Engineer: What is the target?

Analyst: A Streptomyces protein containing an ArsR-type helix-turn-helix domain. The site is mostly helical, with a hydrophobic patch bordered by charged residues. Every structure and binding effect here is a prediction from computer-modelled interfaces, with nothing measured.

Engineer: The target sequence is: MVTLRLTVGDLSRIRVIGTLGAEFESRLAELRYAAPLEDEFSEWRRQVERRLHRVSTAAAPAPPPAPRAPAGPSPDGGHFRATAVEPFWGRIRGHLETQRELLGRTALADGVESALSRLHPAIDWDAPYLRVDNGQDAREIRLTGDGIALTPSLFACRPLVLEPDSSRRGLTTLVYNVPLDSESAACLWQGEEDGAAALRALLGHTRASVLESVRVPGSTGDISRRLHISKPSAGQHVSVLRRSGLVATERRSNLAVHRLTHLGEAVLGRPAVRAGPSTALR

The starting minibinder, our first reference, is: GEDKQKIAVRILKLLFRILIYLIEENGIDPELLDEVKKIKRDFERDPDGDIKKYFEEFFKVFKKVKKSLDPEFKDFLDFLENFVEEMKAFI

Co-folded model of the target and the binder:
Amino acid sequence: MVTLRLTVGDLSRIRVIGTLGAEFESRLAELRYAAPLEDEFSEWRRQVERRLHRVSTAAAPAPPPAPRAPAGPSPDGGHFRATAVEPFWGRIRGHLETQRELLGRTALADGVESALSRLHPAIDWDAPYLRVDNGQDAREIRLTGDGIALTPSLFACRPLVLEPDSSRRGLTTLVYNVPLDSESAACLWQGEEDGAAALRALLGHTRASVLESVRVPGSTGDISRRLHISKPSAGQHVSVLRRSGLVATERRSNLAVHRLTHLGEAVLGRPAVRAGPSTALR
Amino acid sequence: GEDKQKIAVRILKLLFRILIYLIEENGIDPELLDEVKKIKRDFERDPDGDIKKYFEEFFKVFKKVKKSLDPEFKDFLDFLENFVEEMKAFI
């Protein structure tokens, strides 16, 4: 168990940041790939196995080495990343961004200490202590007022504490693995090329992407950022989708929030992503 | 070409999913639901078949469903109808 002792200054400087990237996730994915569990990653493992087998069938394949601890060398790490992570990376990054946004909304709505309490089942907030039950020997890390970064991971099997070493004056970083239910896993791992192509033909490329983005409720600005399109373009597409009954707009305080209707879910062939329930974040 | 056939098959799969959803959610005639499901099954069992035939069969049942739905779906159903007419002409 790793225990982080936060000062008041650290609490006021908590950052919810984006993913550490495909290279970081790939190192964790090697460990997840080796896990003999029937879980939400089972389809991913089958696809990766087929792809690794396909690439290596030109010669008698050597058995893959057992996964090593994260600090060990990974001579085939670039090949594994290209095979196991990069084909899914767009969807993985989208899922992680969605989970980060949900956590940020919890912090805004219910306060930052509530977000810490709901972060992960293996993470316990008992002020001023943030306890991370990650299977490591007991140790305490005393923060010094510079803050802490919270970053989502898909492939981490348990929360990780990263102390600064690679950047000047970096923050202690808590990696929390995000939940993955069966429906989300199906979206991440299955080739939905058939449904995606049909939806693009029906709605057009950009508008289909907007419809998919609204699976996570968001403002026109959120959609613009998620898709890297102009705010006027996002607004125009949302207006068409709203008029067609696929998207509904709800005002919350001073912000217009767009969400899928039930018809929008049926057209997309995927359900809306619900706000992070306590089991999902906790 | 083959790309046209492939995309047309994918579009028709999507259209059947939408139509079945509309029937089930609005409590429309169970016999019509069975009719739609039968056509969908025949289409899925005939992947190299005449896709234009299946679009025509879809359109016939779509018109029946459209007549049974409340006006709140009008804009969406008009959009789908126009799209299906364009697809029939294109293929």

How do they meet?

Analyst: Binder helices 1 and 4 cover target Ala198, Ala201, Leu202, Leu203, Leu263 and Val267. Binder Arg10 forms a salt bridge with target Asp194, and binder Arg17 hydrogen-bonds to the backbone of target Ala266 and Val267.

Engineer: What do the binder mutations Leu14→Tyr, Asp75→Tyr, Phe76→Arg and Phe83→Glu do?

Analyst: Leu14 rests on target Ala198 and Leu202, Phe76 on Leu246, Leu263 and Val267, and Phe83 on Ala201 and Leu202. Asp75 grazes target Arg243. The variant is predicted to be strongly deleterious, with no reliable binding mode. Charges on the hydrophobic patch, or crowding at 14, could be responsible.

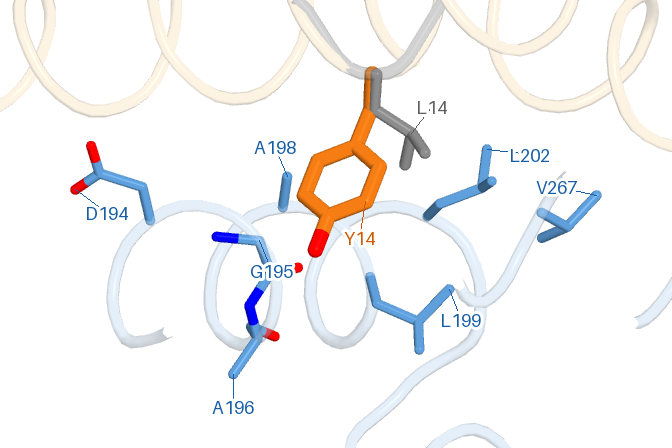
Leu14→Tyr overlaid on the earlier pose near target Ala198 and Leu202, with the old side chain gray, the new orange and target residues blue. The close-ups each come from a single predicted structure, whose polar contacts are dashed; a bond that most other predictions lack is treated as absent in the text.

Engineer: And Arg10→Ile, Ile11→Val, Tyr21→Ile and Phe83→Gln?

Analyst: Arg10 pairs with target Asp194, Ile11 touches Ala198 and Ala201, Tyr21 lies against His262, Leu263 and Ala266, and Phe83 covers Ala201 and Leu202. The predicted effect is neutral, so the reference stays. The pose shifts and positions 11, 21 and 83 lose contacts. Ile10 spreads over target Asp194, Ala197 and Ala198, while binder Glu25 hydrogen-bonds to target His262, perhaps compensating.

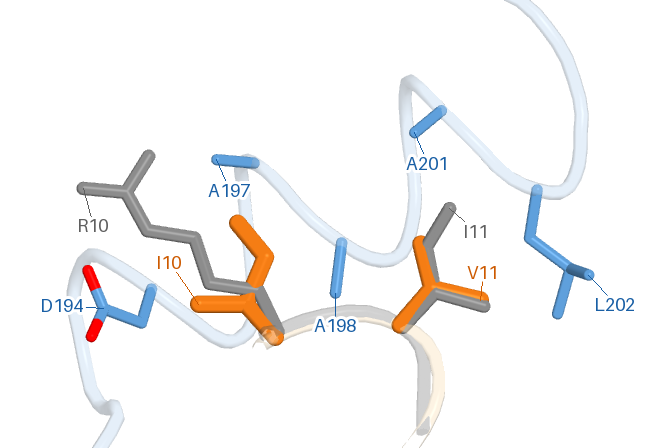
Arg10→Ile and Ile11→Val near target Asp194, Ala197 and Ala198, with the old binder overlaid on the new pose.

Engineer: What about Lys13→Arg, Glu24→Lys, Glu44→Gln and Phe79→Met?

Analyst: Only Phe79, in helix 4, has steady partners, target Leu202 and Leu203. This set is predicted to be beneficial and becomes the reference. Met79 keeps just Leu203 and the others still touch nothing consistently, so the contacts don't explain the gain.

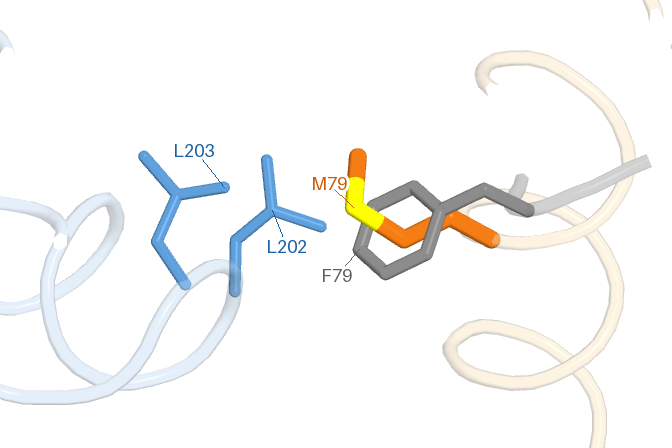
Phe79→Met beside target Leu202 and Leu203.

Engineer: How do Arg10→Lys and Tyr21→Leu fare?

Analyst: Arg10 bridges to target Asp194, and Tyr21 now adds a hydrogen bond to the target's Leu263 backbone to its packing. The pair is predicted to be deleterious. Lys10 preserves the salt bridge, whereas Leu21 loses that hydrogen bond and the His262 contact. Position 21 is the likelier cause, though isoleucine was tolerated there in a shifted pose.

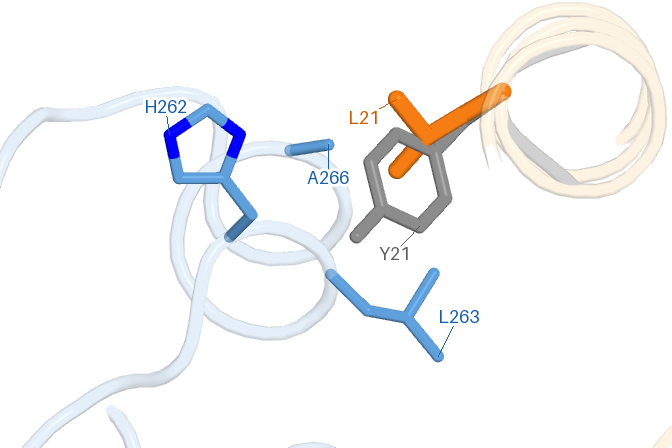
Tyr21→Leu near target His262, Leu263 and Ala266, with the old binder overlaid on the new pose.

Engineer: Suppose we make Arg10→Asn and Arg17→Asn.

Analyst: These helix 1 arginines hold target Asp194 and the Ala266 and Val267 backbone, respectively. Replacing both is predicted to be deleterious. Asn10 only brushes the target, although binder Lys6 takes over the salt bridge. Asn17 has no steady partner, probably being too short to reach the backbone.

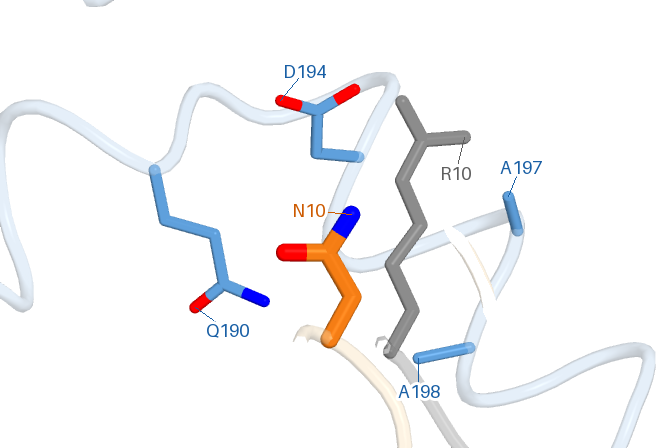
Arg10→Asn near target Gln190, Asp194 and Ala198.

Engineer: What happens with Arg17→Tyr and Phe76→Ile?

Analyst: Arg17 makes those backbone bonds, while Phe76 sits against target Ser244, Leu246, Leu263 and Val267. The prediction is strongly deleterious, and no dependable pose emerges. Tyrosine cannot copy arginine's several hydrogen-bond donors, and isoleucine lacks a broad ring; either could matter.

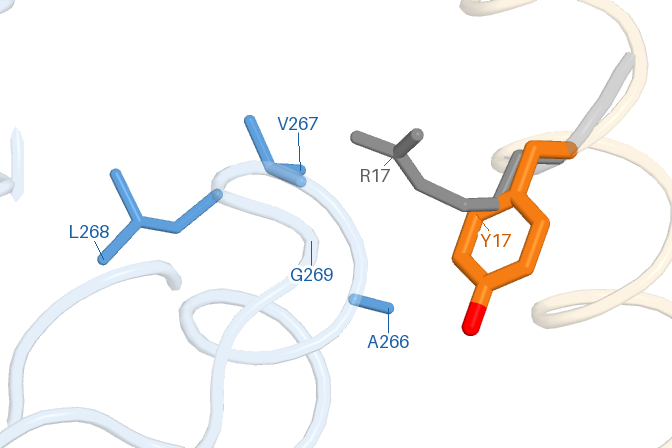
Arg17→Tyr overlaid on the earlier pose near target Ala266 and Val267.

Engineer: And Arg10→Ala with Asp75→Glu?

Analyst: Arg10 pairs with target Asp194, and Asp75 scarcely reaches target Arg243. Together they are predicted to be beneficial, giving a new reference. Ala10 still touches Asp194, and its backbone hydrogen-bonds to target Gln190. The longer Glu75 forms a salt bridge with Arg243, and binder Arg13 gains one with target Glu43. Added reach at 75 plausibly helps, and Arg10's charge looks dispensable.

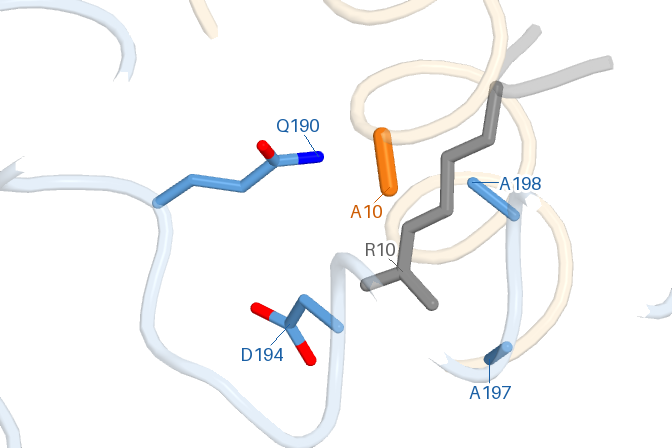
Arg10→Ala beside target Gln190 and Asp194.

Engineer: What of Arg17→Ile, Lys40→His, Gln44→Glu and Met79→Tyr?

Analyst: Arg17 now touches target Cys187 as well as the backbone, and Met79 rests on Leu203. Lys40 and Gln44, in helix 2, skim the target around Ala186. This variant is predicted to be deleterious. Ile17 keeps Cys187, but its side chain cannot hydrogen-bond, a likely cost. Binder Lys24 also loses a salt bridge to target Glu183, and Tyr79's new bond to the target's Leu202 backbone evidently doesn't compensate.

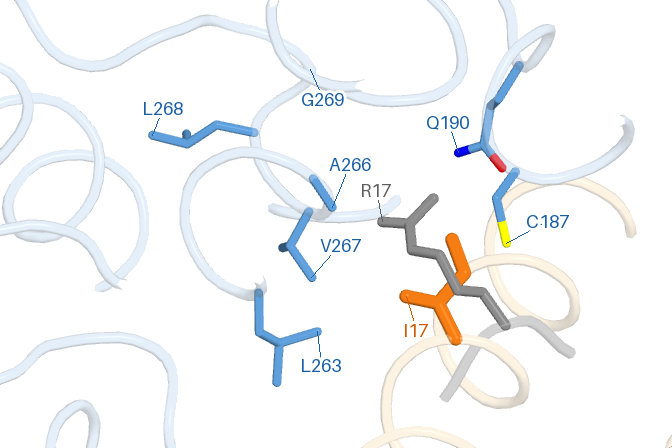
Arg17→Ile near target Cys187, Ala266 and Val267.

Engineer: Consider Ile7→Leu, Arg13→Phe, Tyr21→His and Phe73→Tyr.

Analyst: Ile7 touches target Ala197, Arg13 meets Glu43 and Gln190, Tyr21 covers His262, Leu263 and Ala266, and Phe73 meets Leu263. The combination is predicted to be beneficial and is carried forward as the reference. All keep their packing partners, though Phe13 gives up the salt bridge. Binder Leu22 now reaches target Leu263, so snugger packing may contribute, even with binder Arg17 near the like-charged target Arg91. No single mutation can be credited.

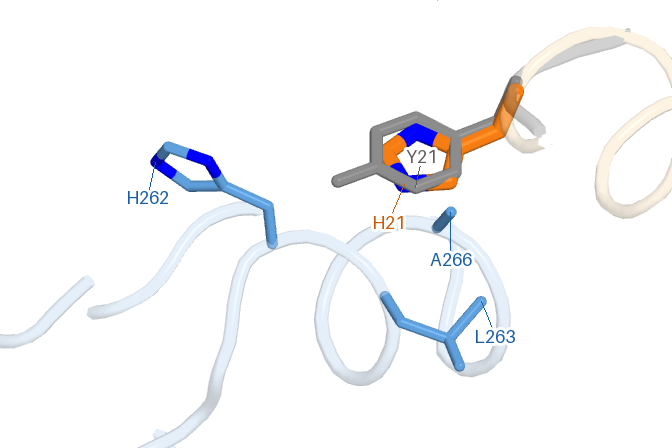
Tyr21→His against target His262, Leu263 and Ala266.

Engineer: How about Arg17→Asp, Lys24→Arg, Lys37→Asn and Phe83→Leu?

Analyst: Besides its backbone bonds, Arg17 now contacts target Gln190 and Gly269. Lys37 forms a salt bridge with target Glu183, which Lys24 grazes, and Phe83 covers Ala201 and Leu202. A deleterious effect is predicted. The binder shifts, with Asp17 barely reaching target Arg91 and Asn37 leaving Glu183. Arg24 finds target Glu101 and Leu83 keeps its partners, but the lost polar anchors probably count for more.

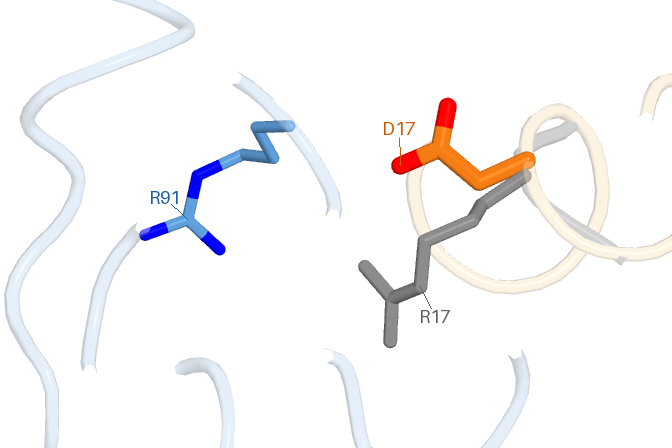
Arg17→Asp near target Arg91, with the old binder overlaid on the new pose.

Engineer: And Phe13→Leu, Ile18→Met, His21→Leu and Lys37→Arg?

Analyst: Phe13 lies on target Gln190, Ile18 on Val267, His21 on His262, Leu263 and Ala266, and Lys37 on Glu183. These are predicted to be strongly deleterious. Yet the partners largely persist, and Met18 even adds target Leu202. Binder Arg17 loses target Gly269, but the contacts hardly explain so large a drop.

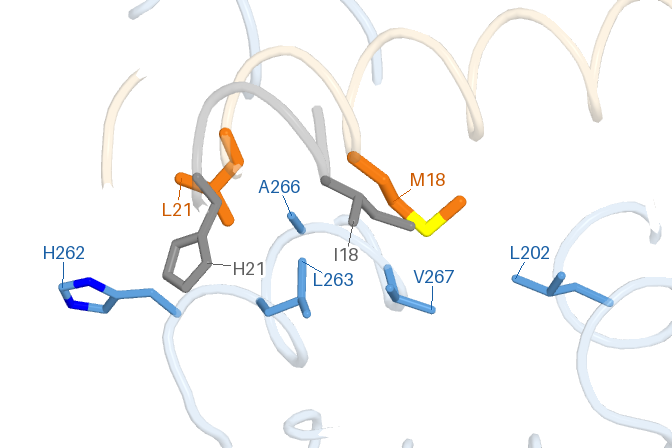
His21→Leu and Ile18→Met near target Leu202, His262, Leu263 and Val267.

Engineer: What do Leu14→Ile, Leu22→Ile, Gln44→Leu and Tyr73→Arg do?

Analyst: Leu14 nestles among target Ala198, Leu202 and Val267, Leu22 and Tyr73 both touch Leu263, and Gln44 is peripheral. The variant comes out as strongly deleterious in the predictions. Ile14 loses Leu202, Ile22 has no steady contact, and Arg73 only skims Leu263. Binder Glu75 and Phe76 also lose packing. Isoleucine branches nearer the backbone than leucine and may fit poorly, while arginine is a poor match for Leu263.

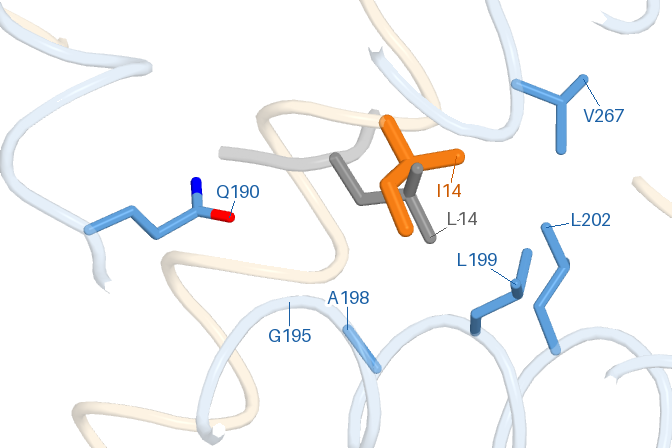
Leu14→Ile among target Ala198, Leu202 and Val267.

Engineer: What about Glu2→Arg, Leu14→Ala, Leu22→Phe and Leu80→Met?

Analyst: Glu2 brushes target Arg54, Leu14 sits in the hydrophobic patch, Leu22 touches target Leu263, and Leu80 touches Leu202. The set is predicted to be strongly deleterious, leaving no trustworthy pose. Alanine may open a cavity at 14. With the tyrosine and isoleucine variants, this suggests a need for leucine's shape, though none changes that position alone.

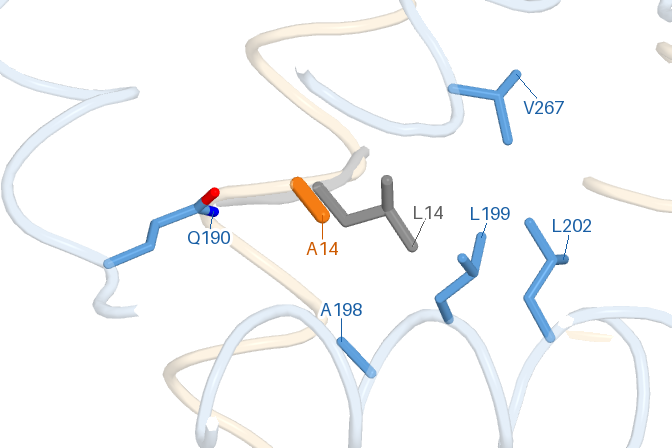
Leu14→Ala overlaid on the earlier pose near target Ala198, Leu202 and Val267.

Engineer: And Ile11→Val with Phe13→Arg?

Analyst: Ile11 rests on target Ala198 and Phe13 on Gln190. The pair is predicted to be neutral, so the reference stands. Both contacts survive, and Arg13 regains the salt bridge to target Glu43. Both positions appear to allow some latitude.

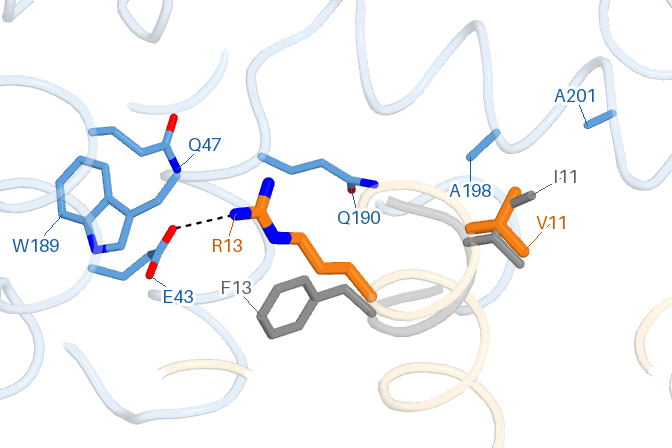
Phe13→Arg and Ile11→Val near target Glu43, Gln190 and Ala198.

Engineer: Which design is best overall?

Analyst: The current reference, predicted to be far better than the start, with a confidently modelled interface. It carries Ile7→Leu, Arg10→Ala, Lys13→Phe, Tyr21→His, Glu24→Lys, Glu44→Gln, Phe73→Tyr, Asp75→Glu and Phe79→Met.

Its sequence is: GEDKQKLAVAILFLLFRILIHLIKENGIDPELLDEVKKIKRDFQRDPDGDIKKYFEEFFKVFKKVKKSLDPEYKEFLDMLENFVEEMKAFI

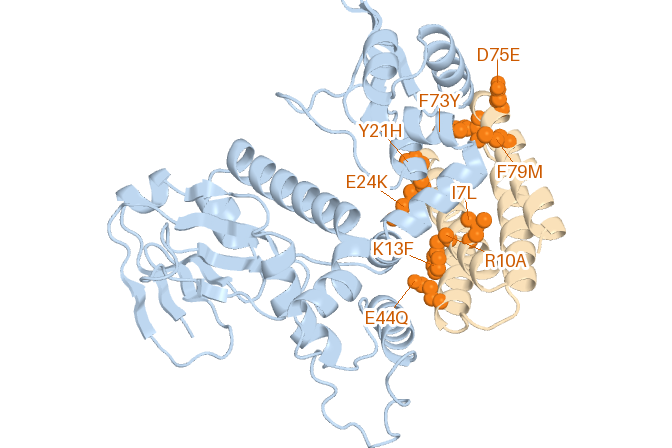
The final complex, with the target pale blue, the binder pale orange and side chains that differ from the start as orange spheres.

Engineer: So what does this target want from a binder?

Analyst: The predictions favor hydrophobic cover for target Ala198, Leu202, Leu263 and Val267, centred on binder Leu14 and Phe76 and supported by Ile18, Leu22, Tyr73, Leu80 and Phe83. They favor arginine at binder position 17 for the target's Ala266 and Val267 backbone, and a polar ring at 21 against target His262. At the rim, binder Glu75 suits target Arg243, and binder Lys37 suits target Glu183. Alanine suffices at 10, while 11 and 13 allow some choice.

Since the mutations come in groups, the cautions are inferences: avoid replacing Leu14, Arg17 or Phe76, putting leucine at 21, or placing charges on the hydrophobic patch.